Designing a minibinder against a CorA family cation transporter

The target sequence, from a CorA family divalent cation transporter of Streptococcus hyovaginalis: MITREHFQTFSWIDIDIDEVRDAEKIALDFGIDPEVAAYALDKNELAHVEYNRKTGQLILIYHVLKLTKENNSFQTIPLTFIAQGNRLVSMSTKDTDYIVRRLQGI

The starting design, an 84-residue minibinder: SRRRRLRRRMLRAFRIIRATAKKARDDISKEISEILLYAAEIAAENVEEFEKNNDDFDEEALEEILTFTFRIDDDDDDDDDDDQ

Folding the sequences together gives this model.
């Protein structure tokens, strides 16, 4: 084999939310609760963890450091992960992609 | 000091995430839980790196990185209390 990738024992879907503004489309396309998809698009969401025992879904919202300054200061923005079973969904922008790429070993 | 407060808040965040992953261990794979904890570690490492430049950060931004609210959507059991 000429190329070796890091094998993942789980499914990882990374959604580029710079290009998508429609929470209902994200929810439909990826089987995500529309309310959760709306959380992921809201840059004012607070960092939190939410576990729904009925669905087995874990939602994690971090605020991560934006690597470029705005108004002469560093800012944070939310990065959302949704985990269920053997599937991880991340919702990334150009500003949070550095975290996702590092997690993926790229 | 500010550095000690930051470290305490990061440790609290890790504890909350770890506790939640433990509660979810039958629903979420171990590998995914490890990724989520590593994400928190990377975020904390980046804050520490920039904090070394002596308060270059917006204070509100630091507060947001380290503030967690914890939400579990459990059914609290009412014990099967026969009201008749």
């Amino acid at each position: 084999m000429i190329t070796r990738e890091h094998f993942q024992t789980f499914s990882w879907i990374d959604i580029d939310i710079d290009e998508v503004r429609d929470a209902e489309k994200i929810a439909l396309d990826f089987g995500i609760d529309p309310e959760v998809a709306a959380y992921a698009l809201d840059k004012n969401e607070l960092a939190h963890v939410e576990y729904n025992r009925k669905t087995g879904q874990l939602i994690l919202i971090y605020h991560v450091l934006k690597l470029t300054k705005e108004n002469n200061s560093f800012q944070t923005i939310p990065l959302t992960f949704i985990a269920q079973g053997n599937r991880l969904v991340s919702m990334s922008t150009k500003d949070t992609d550095y975290i996702v790429r590092r997690l993926q070993g790229i | 000091s500010r550095r000690r407060r930051l470290r305490r808040r990061m440790l609290r965040a890790f504890r909350i995430i770890r506790a939640t992953a433990k509660k979810a261990r039958d629903d979420i794979s171990k590998e995914i839980s490890e990724i989520l904890l590593y994400a928190a570690e990377i975020a904390a490492e980046n804050v520490e790196e920039f904090e070394k430049n002596n308060d270059d950060f917006d204070e509100e931004a630091l507060e947001e990185i380290l503030t967690f609210t914890f939400r579990i959507d459990d059914d609290d059991d009412d014990d099967d209390d026969d009201d008749q």

The site centred on a sheet with a largely hydrophobic face, including target Leu58, Leu60, Tyr62, Phe81 and Leu88, beside a helix carrying Tyr98, Arg102 and Leu103. Two binder helices lay across this surface, their connecting loop met target Tyr51 and Gly85, and a binder strand paired with the target backbone from Ala47 to Tyr51.

Every structure and binding outcome described here came from computation, not from experiment. Each round edited the baseline, meaning the best design so far. Edited residues always belong to the binder, and the partners they contact belong to the target.

Round 1. F57I/D73Y changed a loop phenylalanine with no stable partner and a strand aspartate that paired with the backbone of Tyr51 and touched Asn52. The pair was predicted to improve binding and became the baseline. Ile57 packed against Leu65 and Phe74, while Tyr73 kept the old contacts and added a backbone hydrogen bond to Arg53. New hydrophobic packing, longer strand pairing or both may have helped.

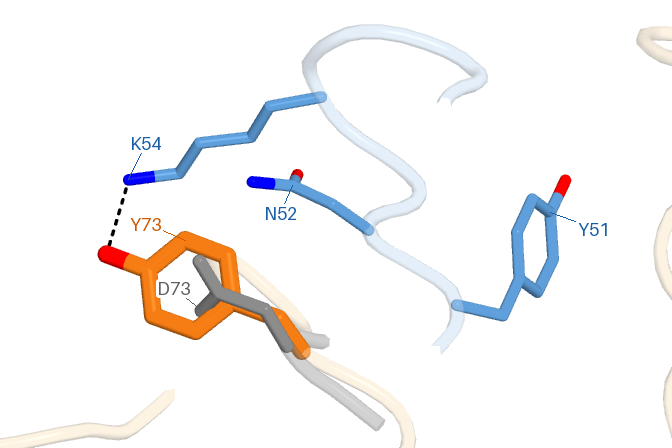
D73Y is shown with the old side chain in gray, the new one in orange, and target Tyr51, Asn52 and Lys54 in blue. Throughout, dashed lines are the polar contacts of just the one model drawn; the text follows the consensus of the predictions, so the two can differ.

Round 2. D27H/S29W altered the connecting loop, where both residues bonded to the Gly85 backbone. Asp27 also hydrogen-bonded to Tyr51, and Ser29 to Asn86. These edits were predicted to impair binding severely. His27 only grazed Thr9, Trp29 lay against Leu58, and the first helix lost contacts with target Val49, Leu60 and Tyr62. Losing the loop's hydrogen bonds probably unseated the neighbouring helix.

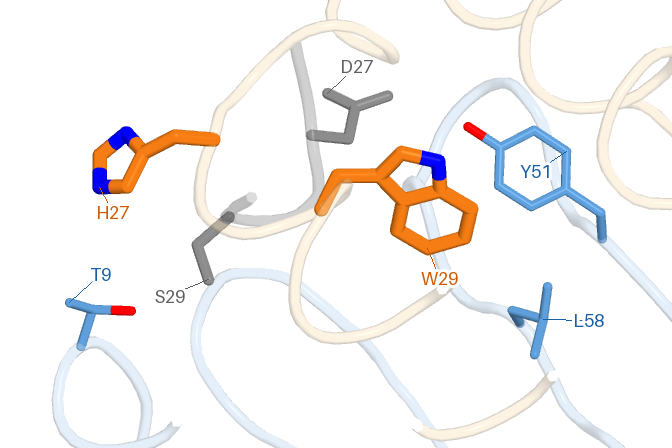
D27H/S29W appears with target Thr9, Tyr51 and Leu58, with the old binder laid onto the new pose.

Round 3. Before A21D/I32L/I65V, Ala21 brushed Leu58, Ile32 in the second helix nestled among Phe10, Asn86, Arg87 and Leu88, and Ile65 touched His63 and Thr76. Predicted binding was impaired. Leu32 retained only Phe10 and Leu88, Val65 traded His63 for Leu65, and Asp21 hardly reached Arg53. A poorer fit at position 32, or a charge near the hydrophobic face, could be responsible.

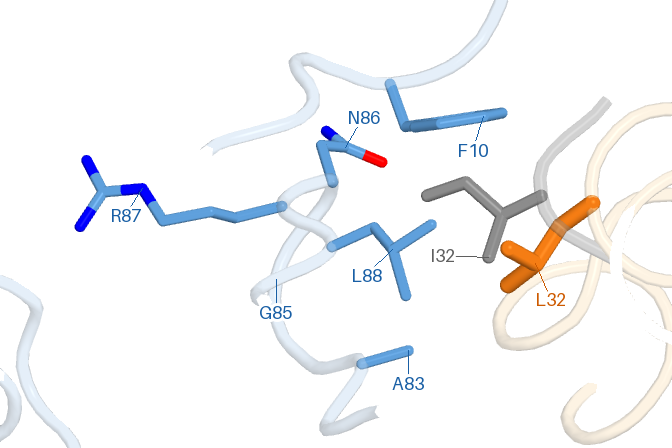
I32L is shown among target Phe10, Asn86, Arg87 and Leu88.

Round 4. I17G/D56N replaced a first-helix isoleucine resting on Leu60 and Tyr62 and a loop aspartate bonded to the Phe74 backbone. The result was a large predicted impairment of binding. Asn56 kept that bond, but Gly17 scarcely met Tyr62. Glycine removes hydrophobic surface and tends to destabilize helices, making it the likelier cause, though it was not tested alone.

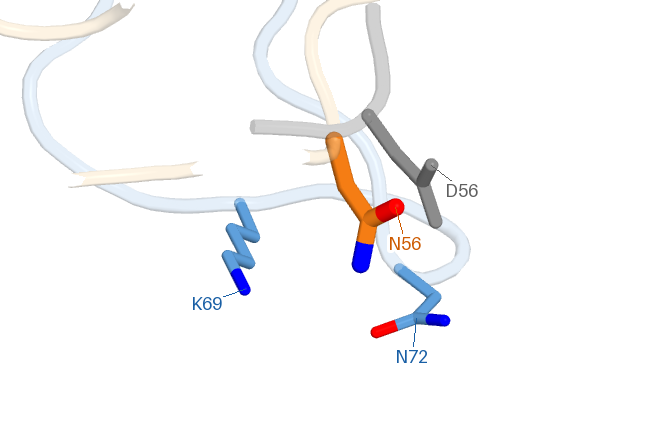
D56N is drawn beside target Lys69 and Asn72.

Round 5. I28V/R71S shortened two side chains. Ile28 in the connecting loop touched Leu58, Ala83 and Gln84, and Arg71 on the strand formed a salt bridge with Glu50. Binding was predicted to improve, and both edits were kept. Val28 still met Leu58 and Ala83, Ser71 preserved backbone pairing with Val49 and Tyr51, and the second helix gained contacts with target Leu58, Val64 and Leu65. The salt bridge was apparently dispensable, and smaller residues may have let the helix settle.

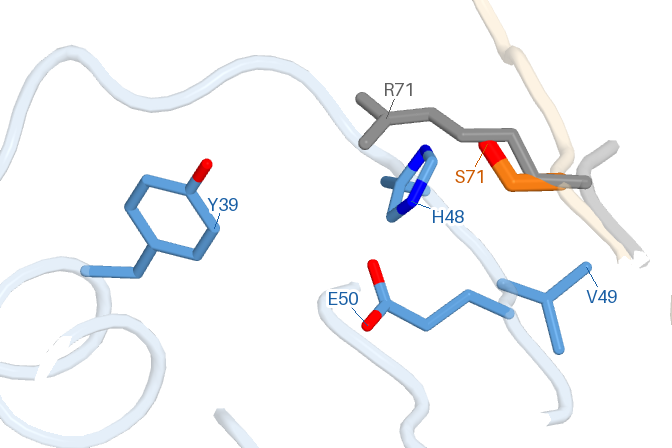
R71S appears alongside target His48, Val49 and Glu50.

Round 6. In A61M/T67S/F70M, the outgoing Ala61 touched Gln75 and Thr76, while Thr67 skimmed Ala47 and Phe70 skimmed His48 and Val49. Predicted binding was essentially unchanged, so the baseline stayed. The pose shifted, with Met61 reaching Lys69 and Phe74 and the other two new residues making little or no contact. Gains and losses seem to have cancelled.

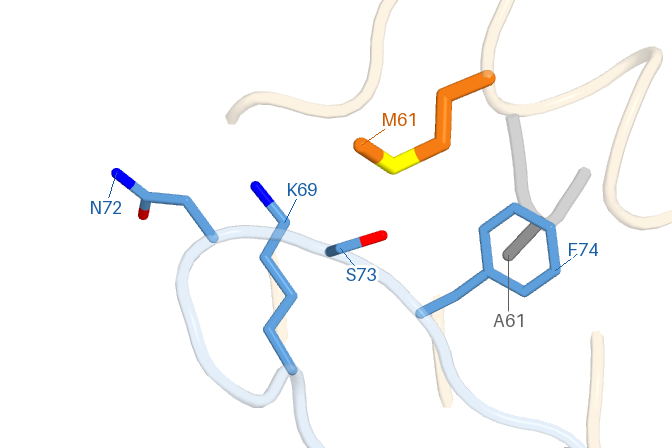
A61M is shown near target Lys69 and Phe74, with the old binder laid onto the new pose.

Round 7. M10K/D56P exchanged a first-helix methionine that grazed Tyr62 and the aspartate that touched Ser73 and bonded to Phe74. Together they were predicted to impair binding. Neither new residue held a stable contact, and binder Asp55 also let go of target Phe74. In this design, the loop's loosened hold may explain the decline.

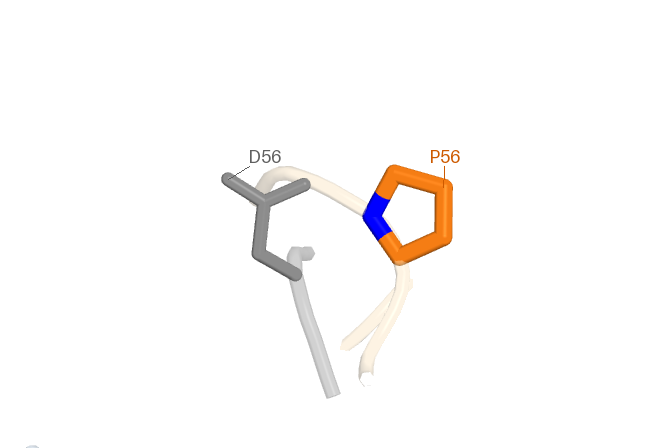
D56P is shown with the old binder laid onto the new pose and no target residue close enough to draw.

Round 8. A39E/A40G changed adjacent second-helix alanines, the first against Phe81 and Leu103 and the second against Tyr62. This was predicted to impair binding greatly. No reliable pose emerged, so there were no new contacts to interpret. Plausibly, glutamate forced a charge into a tight hydrophobic spot while glycine weakened the helix.

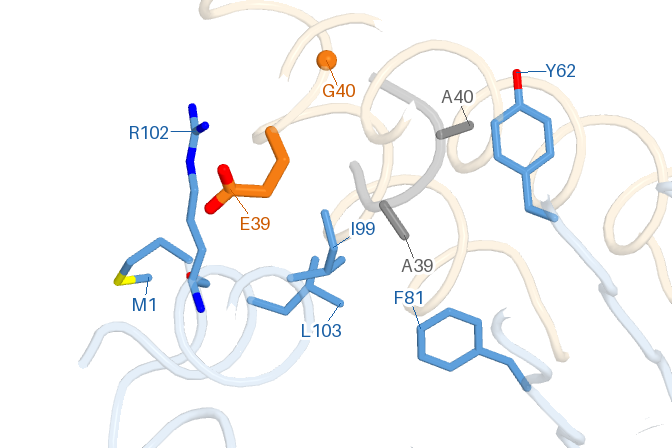
A39E/A40G is laid onto the earlier design's pose, near target Tyr62, Phe81 and Leu103.

Round 9. T20V/F50V/T69S spanned two helices and the strand. Thr20 touched Val49, Phe50 touched Leu65, Leu67 and Phe74, and Thr69 hydrogen-bonded to Ala47, His48 and Val49. Predicted to improve binding, the trio became the baseline. Val20 stayed on Val49, Val50 kept Leu65 and Phe74, and Ser69 maintained the backbone pairing. Binder Asp55 also gained a salt bridge with target Lys69. Valine may suit the nonpolar Val49 better than threonine does, but no single edit can take the credit.

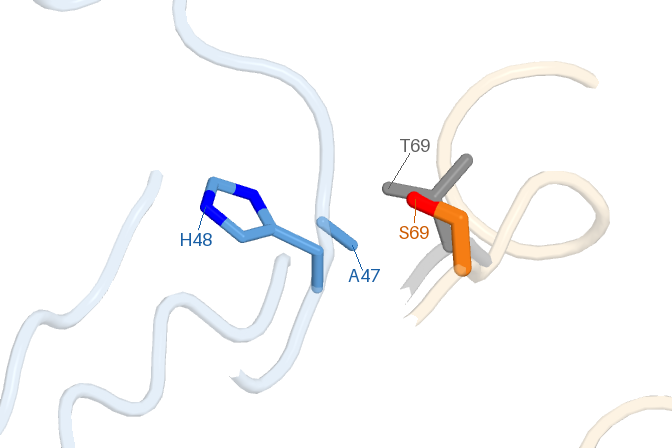
T69S is drawn next to target Ala47 and His48.

Round 10. Ahead of I35F/I57L/A61R, Ile35 in the second helix lay against Trp12, Leu88 and Leu103, Ile57 against Leu65, and Ala61 against Gln75 and Thr76. The combination was predicted to impair binding. Phe35 added Phe10 and Ile106, Leu57 switched to Phe74, and Arg61 kept only Gln75. Binder Ile42 lost target Ile99 and Leu103, suggesting that the larger ring may have disturbed packing farther along the helix.

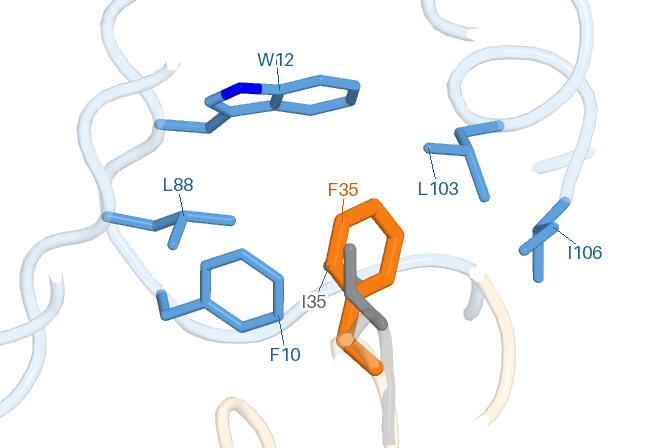
I35F appears among target Phe10, Trp12, Leu88, Leu103 and Ile106.

Round 11. V28E/E45D/I72L involved Val28, which touched Ala83, Glu45, which formed a salt bridge with Arg102, and Ile72, which rested on Tyr51 and Arg53. Predicted binding was sharply impaired. Leu72 kept both partners, but Asp45 lost the bridge, probably through its shorter reach. Glu28 turned to Gln84 and Gly85, and binder Asp27 lost its backbone bond to Gly85, so the added charge may also have disrupted the loop.

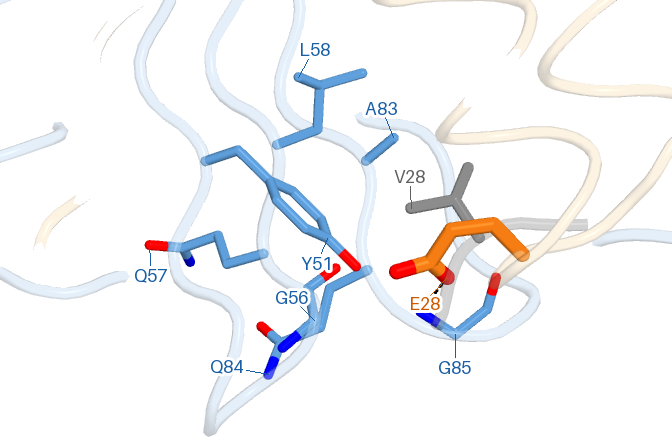
V28E is shown with target Leu58, Ala83, Gln84 and Gly85.

Round 12. D27E/A40P/D58L replaced the aspartate held by Tyr51, Gly56 and Gly85, the alanine on Tyr62, and a loop aspartate bonded to the Phe74 backbone. The set was predicted to impair binding heavily. The binder adopted a different pose, with Glu27 at Arg102, Leu58 on target Leu60, and Pro40 without a partner. A mid-helix proline is a likely disruptor, although any of the three could have contributed.

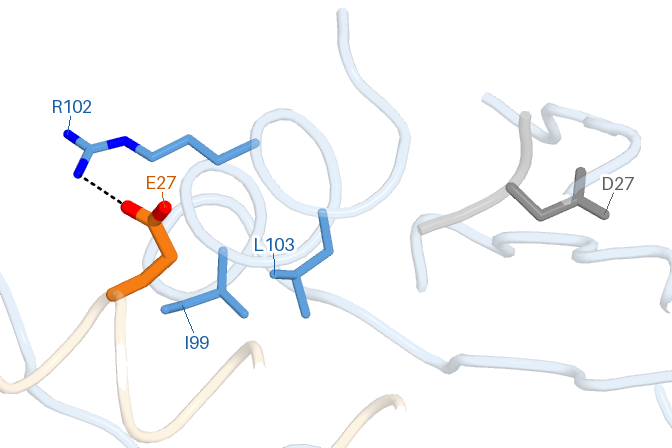
D27E appears near target Ile99, Arg102 and Leu103, with the old binder laid onto the new pose.

Round 13. D27H/I72L revisited Asp27, on Tyr51, Gly56 and Gly85, and Ile72, on Tyr51 and Arg53. A large impairment of binding was predicted. His27 nevertheless kept the aspartate's contacts, while Leu72 lost Arg53 and binder Ser29 lost its bond to target Asn86. These modest changes do not fully explain so large a drop.

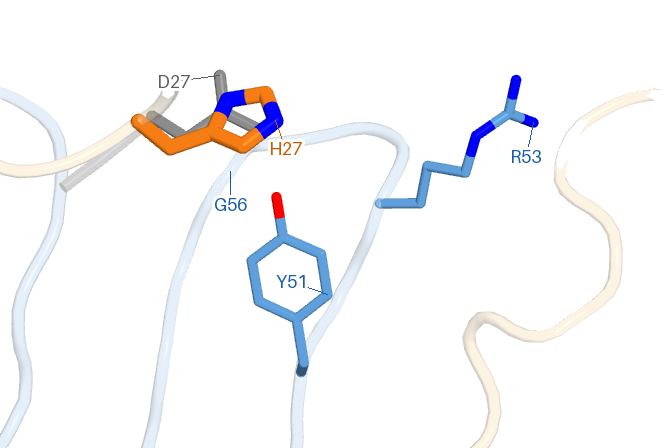
D27H is drawn with target Tyr51, Arg53 and Gly56.

Round 14. V50L/D55W enlarged Val50, which met Leu65 and Phe74, and the loop residue Asp55, which touched Phe74 and paired with the charge of Lys69. The edits were predicted to impair binding substantially. Leu50 kept its partners, but Trp55 found none, and binder Asp58 lost its backbone bond to target Phe74. Removing the salt bridge probably helped release this loop.

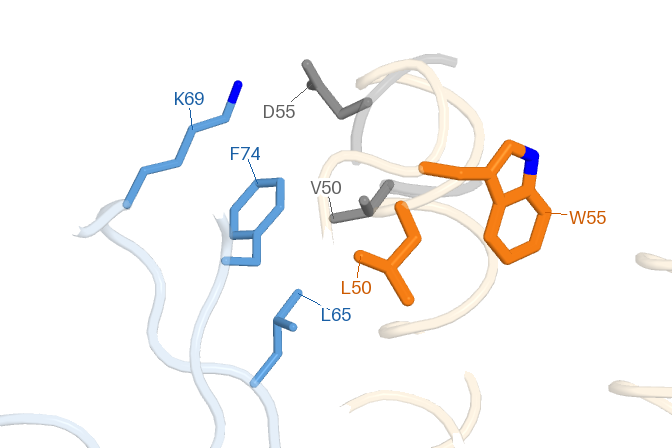
V50L/D55W is shown beside target Leu65, Lys69 and Phe74.

Round 15. T67Y/F68L/S71W fell in and just before the strand. Thr67 brushed Ala47, Phe68 spanned Ala47, His48, Val49, Leu60 and Tyr62, and Ser71 paired with Val49 and Tyr51. Binding was predicted to be impaired. Leu68 reached only Ala47 and His48, Tyr67 remained peripheral, and Trp71 added Glu50 as binder Tyr73 lost packing there. Reduced hydrophobic coverage or crowding along the strand may account for this.

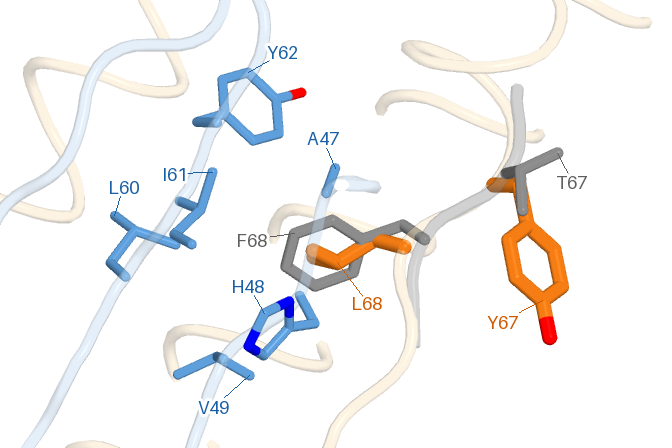
F68L/T67Y appears with target Ala47, His48, Val49, Leu60 and Tyr62.

Round 16. M10K/D56P/F68I combined the edits of round 7 with a change to Phe68, which touched the same five residues. Met10 still grazed Tyr62, and Asp56 held Ser73 and Phe74. The trio was predicted to improve binding and was carried forward. Ile68 kept every partner except Leu60, Lys10 had none, and Pro56 now preserved both loop contacts. Isoleucine may fit here better than leucine, but the baseline had also changed since round 7, so the reversal cannot be assigned to F68I alone.

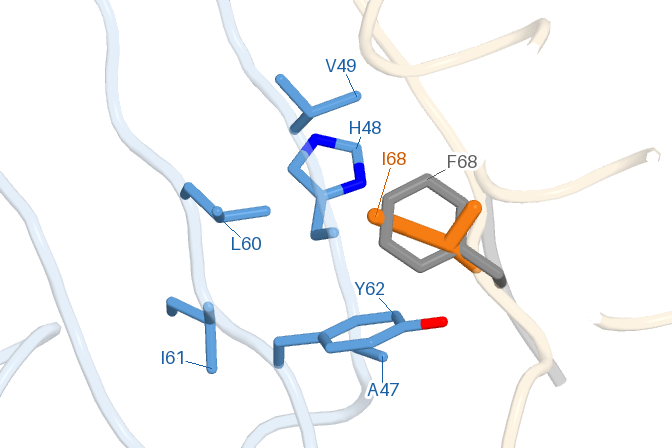
F68I is shown against target Ala47, His48, Val49, Leu60 and Tyr62.

Round 17. V20I/N46W replaced the valine on Val49 and a second-helix asparagine hydrogen-bonded to Tyr98. The pair was predicted to impair binding. Ile20 added Tyr51 and Leu58, and Trp46 spread over Leu65, Leu67, Phe74 and Tyr98, bonding to the Lys66 backbone instead. The extra packing does not explain the outcome, though crowding or the lost Tyr98 bond might.

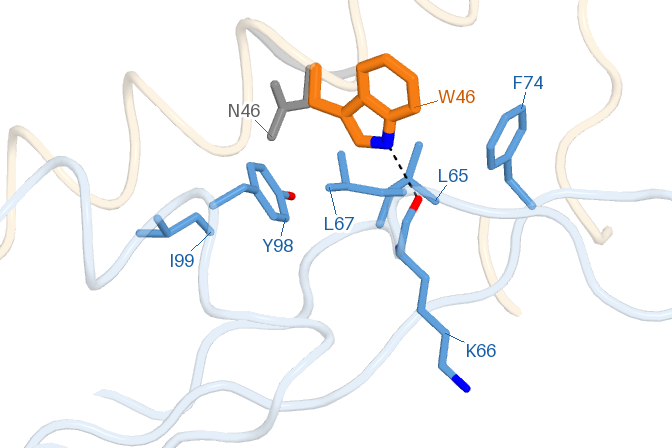
N46W is drawn among target Leu65, Lys66, Leu67, Phe74 and Tyr98.

Round 18. I32V/I65E changed one isoleucine lodged among Phe10, Asn86, Arg87 and Leu88 and another resting on His63 and Thr76. Predicted binding was strongly impaired. Val32 swapped Arg87 for Ala83, whereas Glu65 barely reached either former partner. Replacing nonpolar packing with a charge seems the likelier cost, but positions 32 and 65 were only ever edited together.

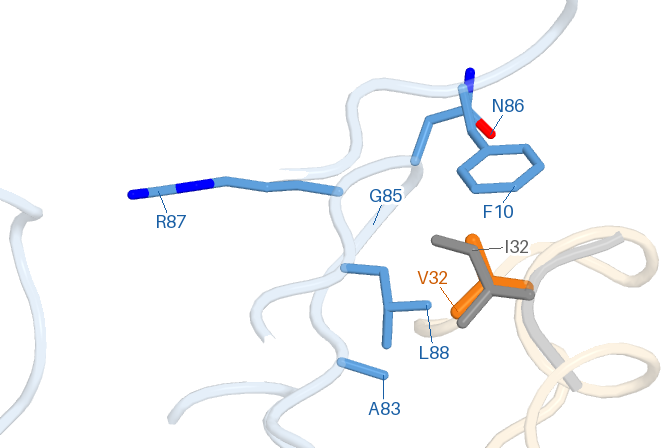
I32V appears with target Phe10, Ala83, Asn86, Arg87 and Leu88.

The best design came from round 16 and carried M10K/T20V/I28V/F50V/D56P/F57I/F68I/T69S/R71S/D73Y. Its interface was modelled with confidence, and its predicted binding was far better than that of the starting design.

Its sequence: SRRRRLRRRKLRAFRIIRAVAKKARDDVSKEISEILLYAAEIAAENVEEVEKNNDPIDEEALEEILTISFSIYDDDDDDDDDDQ

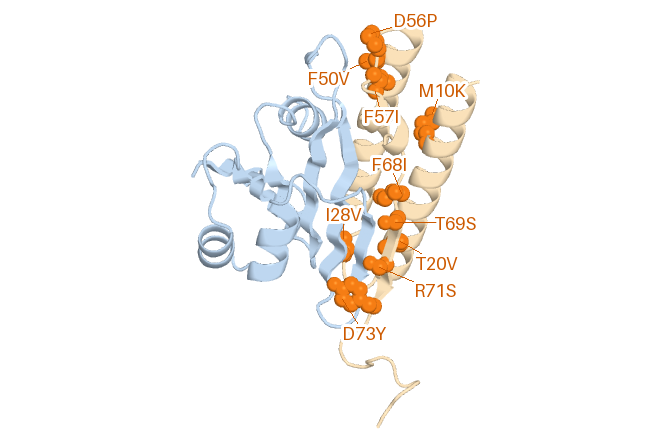
The final complex shows the target in pale blue and the binder in pale orange, with side chains that differ from the start as orange spheres.

For this target, the predictions favor a hydrophobic binder face of moderate bulk. Binder Ile17, Val20, Val28, Ile32, Ile35, Leu36 and Ile42 covered the target's sheet and helix, with small Ala39 and Ala40 against target Phe81 and Tyr62. Branched nonpolar residues at binder positions 50, 65 and 68 extended that coverage.

Around this core, the predictions favor polar anchors: binder Asp27 and Ser29 at target Tyr51, Gly85 and Asn86, binder Glu45 and Asn46 at Arg102 and Tyr98, and binder Asp55 at Lys69. They also favor backbone bonds from binder positions 56 and 58 to target Phe74, and from positions 69, 71 and 73 along the target's sheet edge, where serine sufficed at 69 and 71.

Because edits came in groups, the cautions are inferences. The predictions argue against glycine or proline in the contacting helices, new charges at nonpolar positions, replacing Asp27, and bulky side chains that add contacts while displacing existing ones.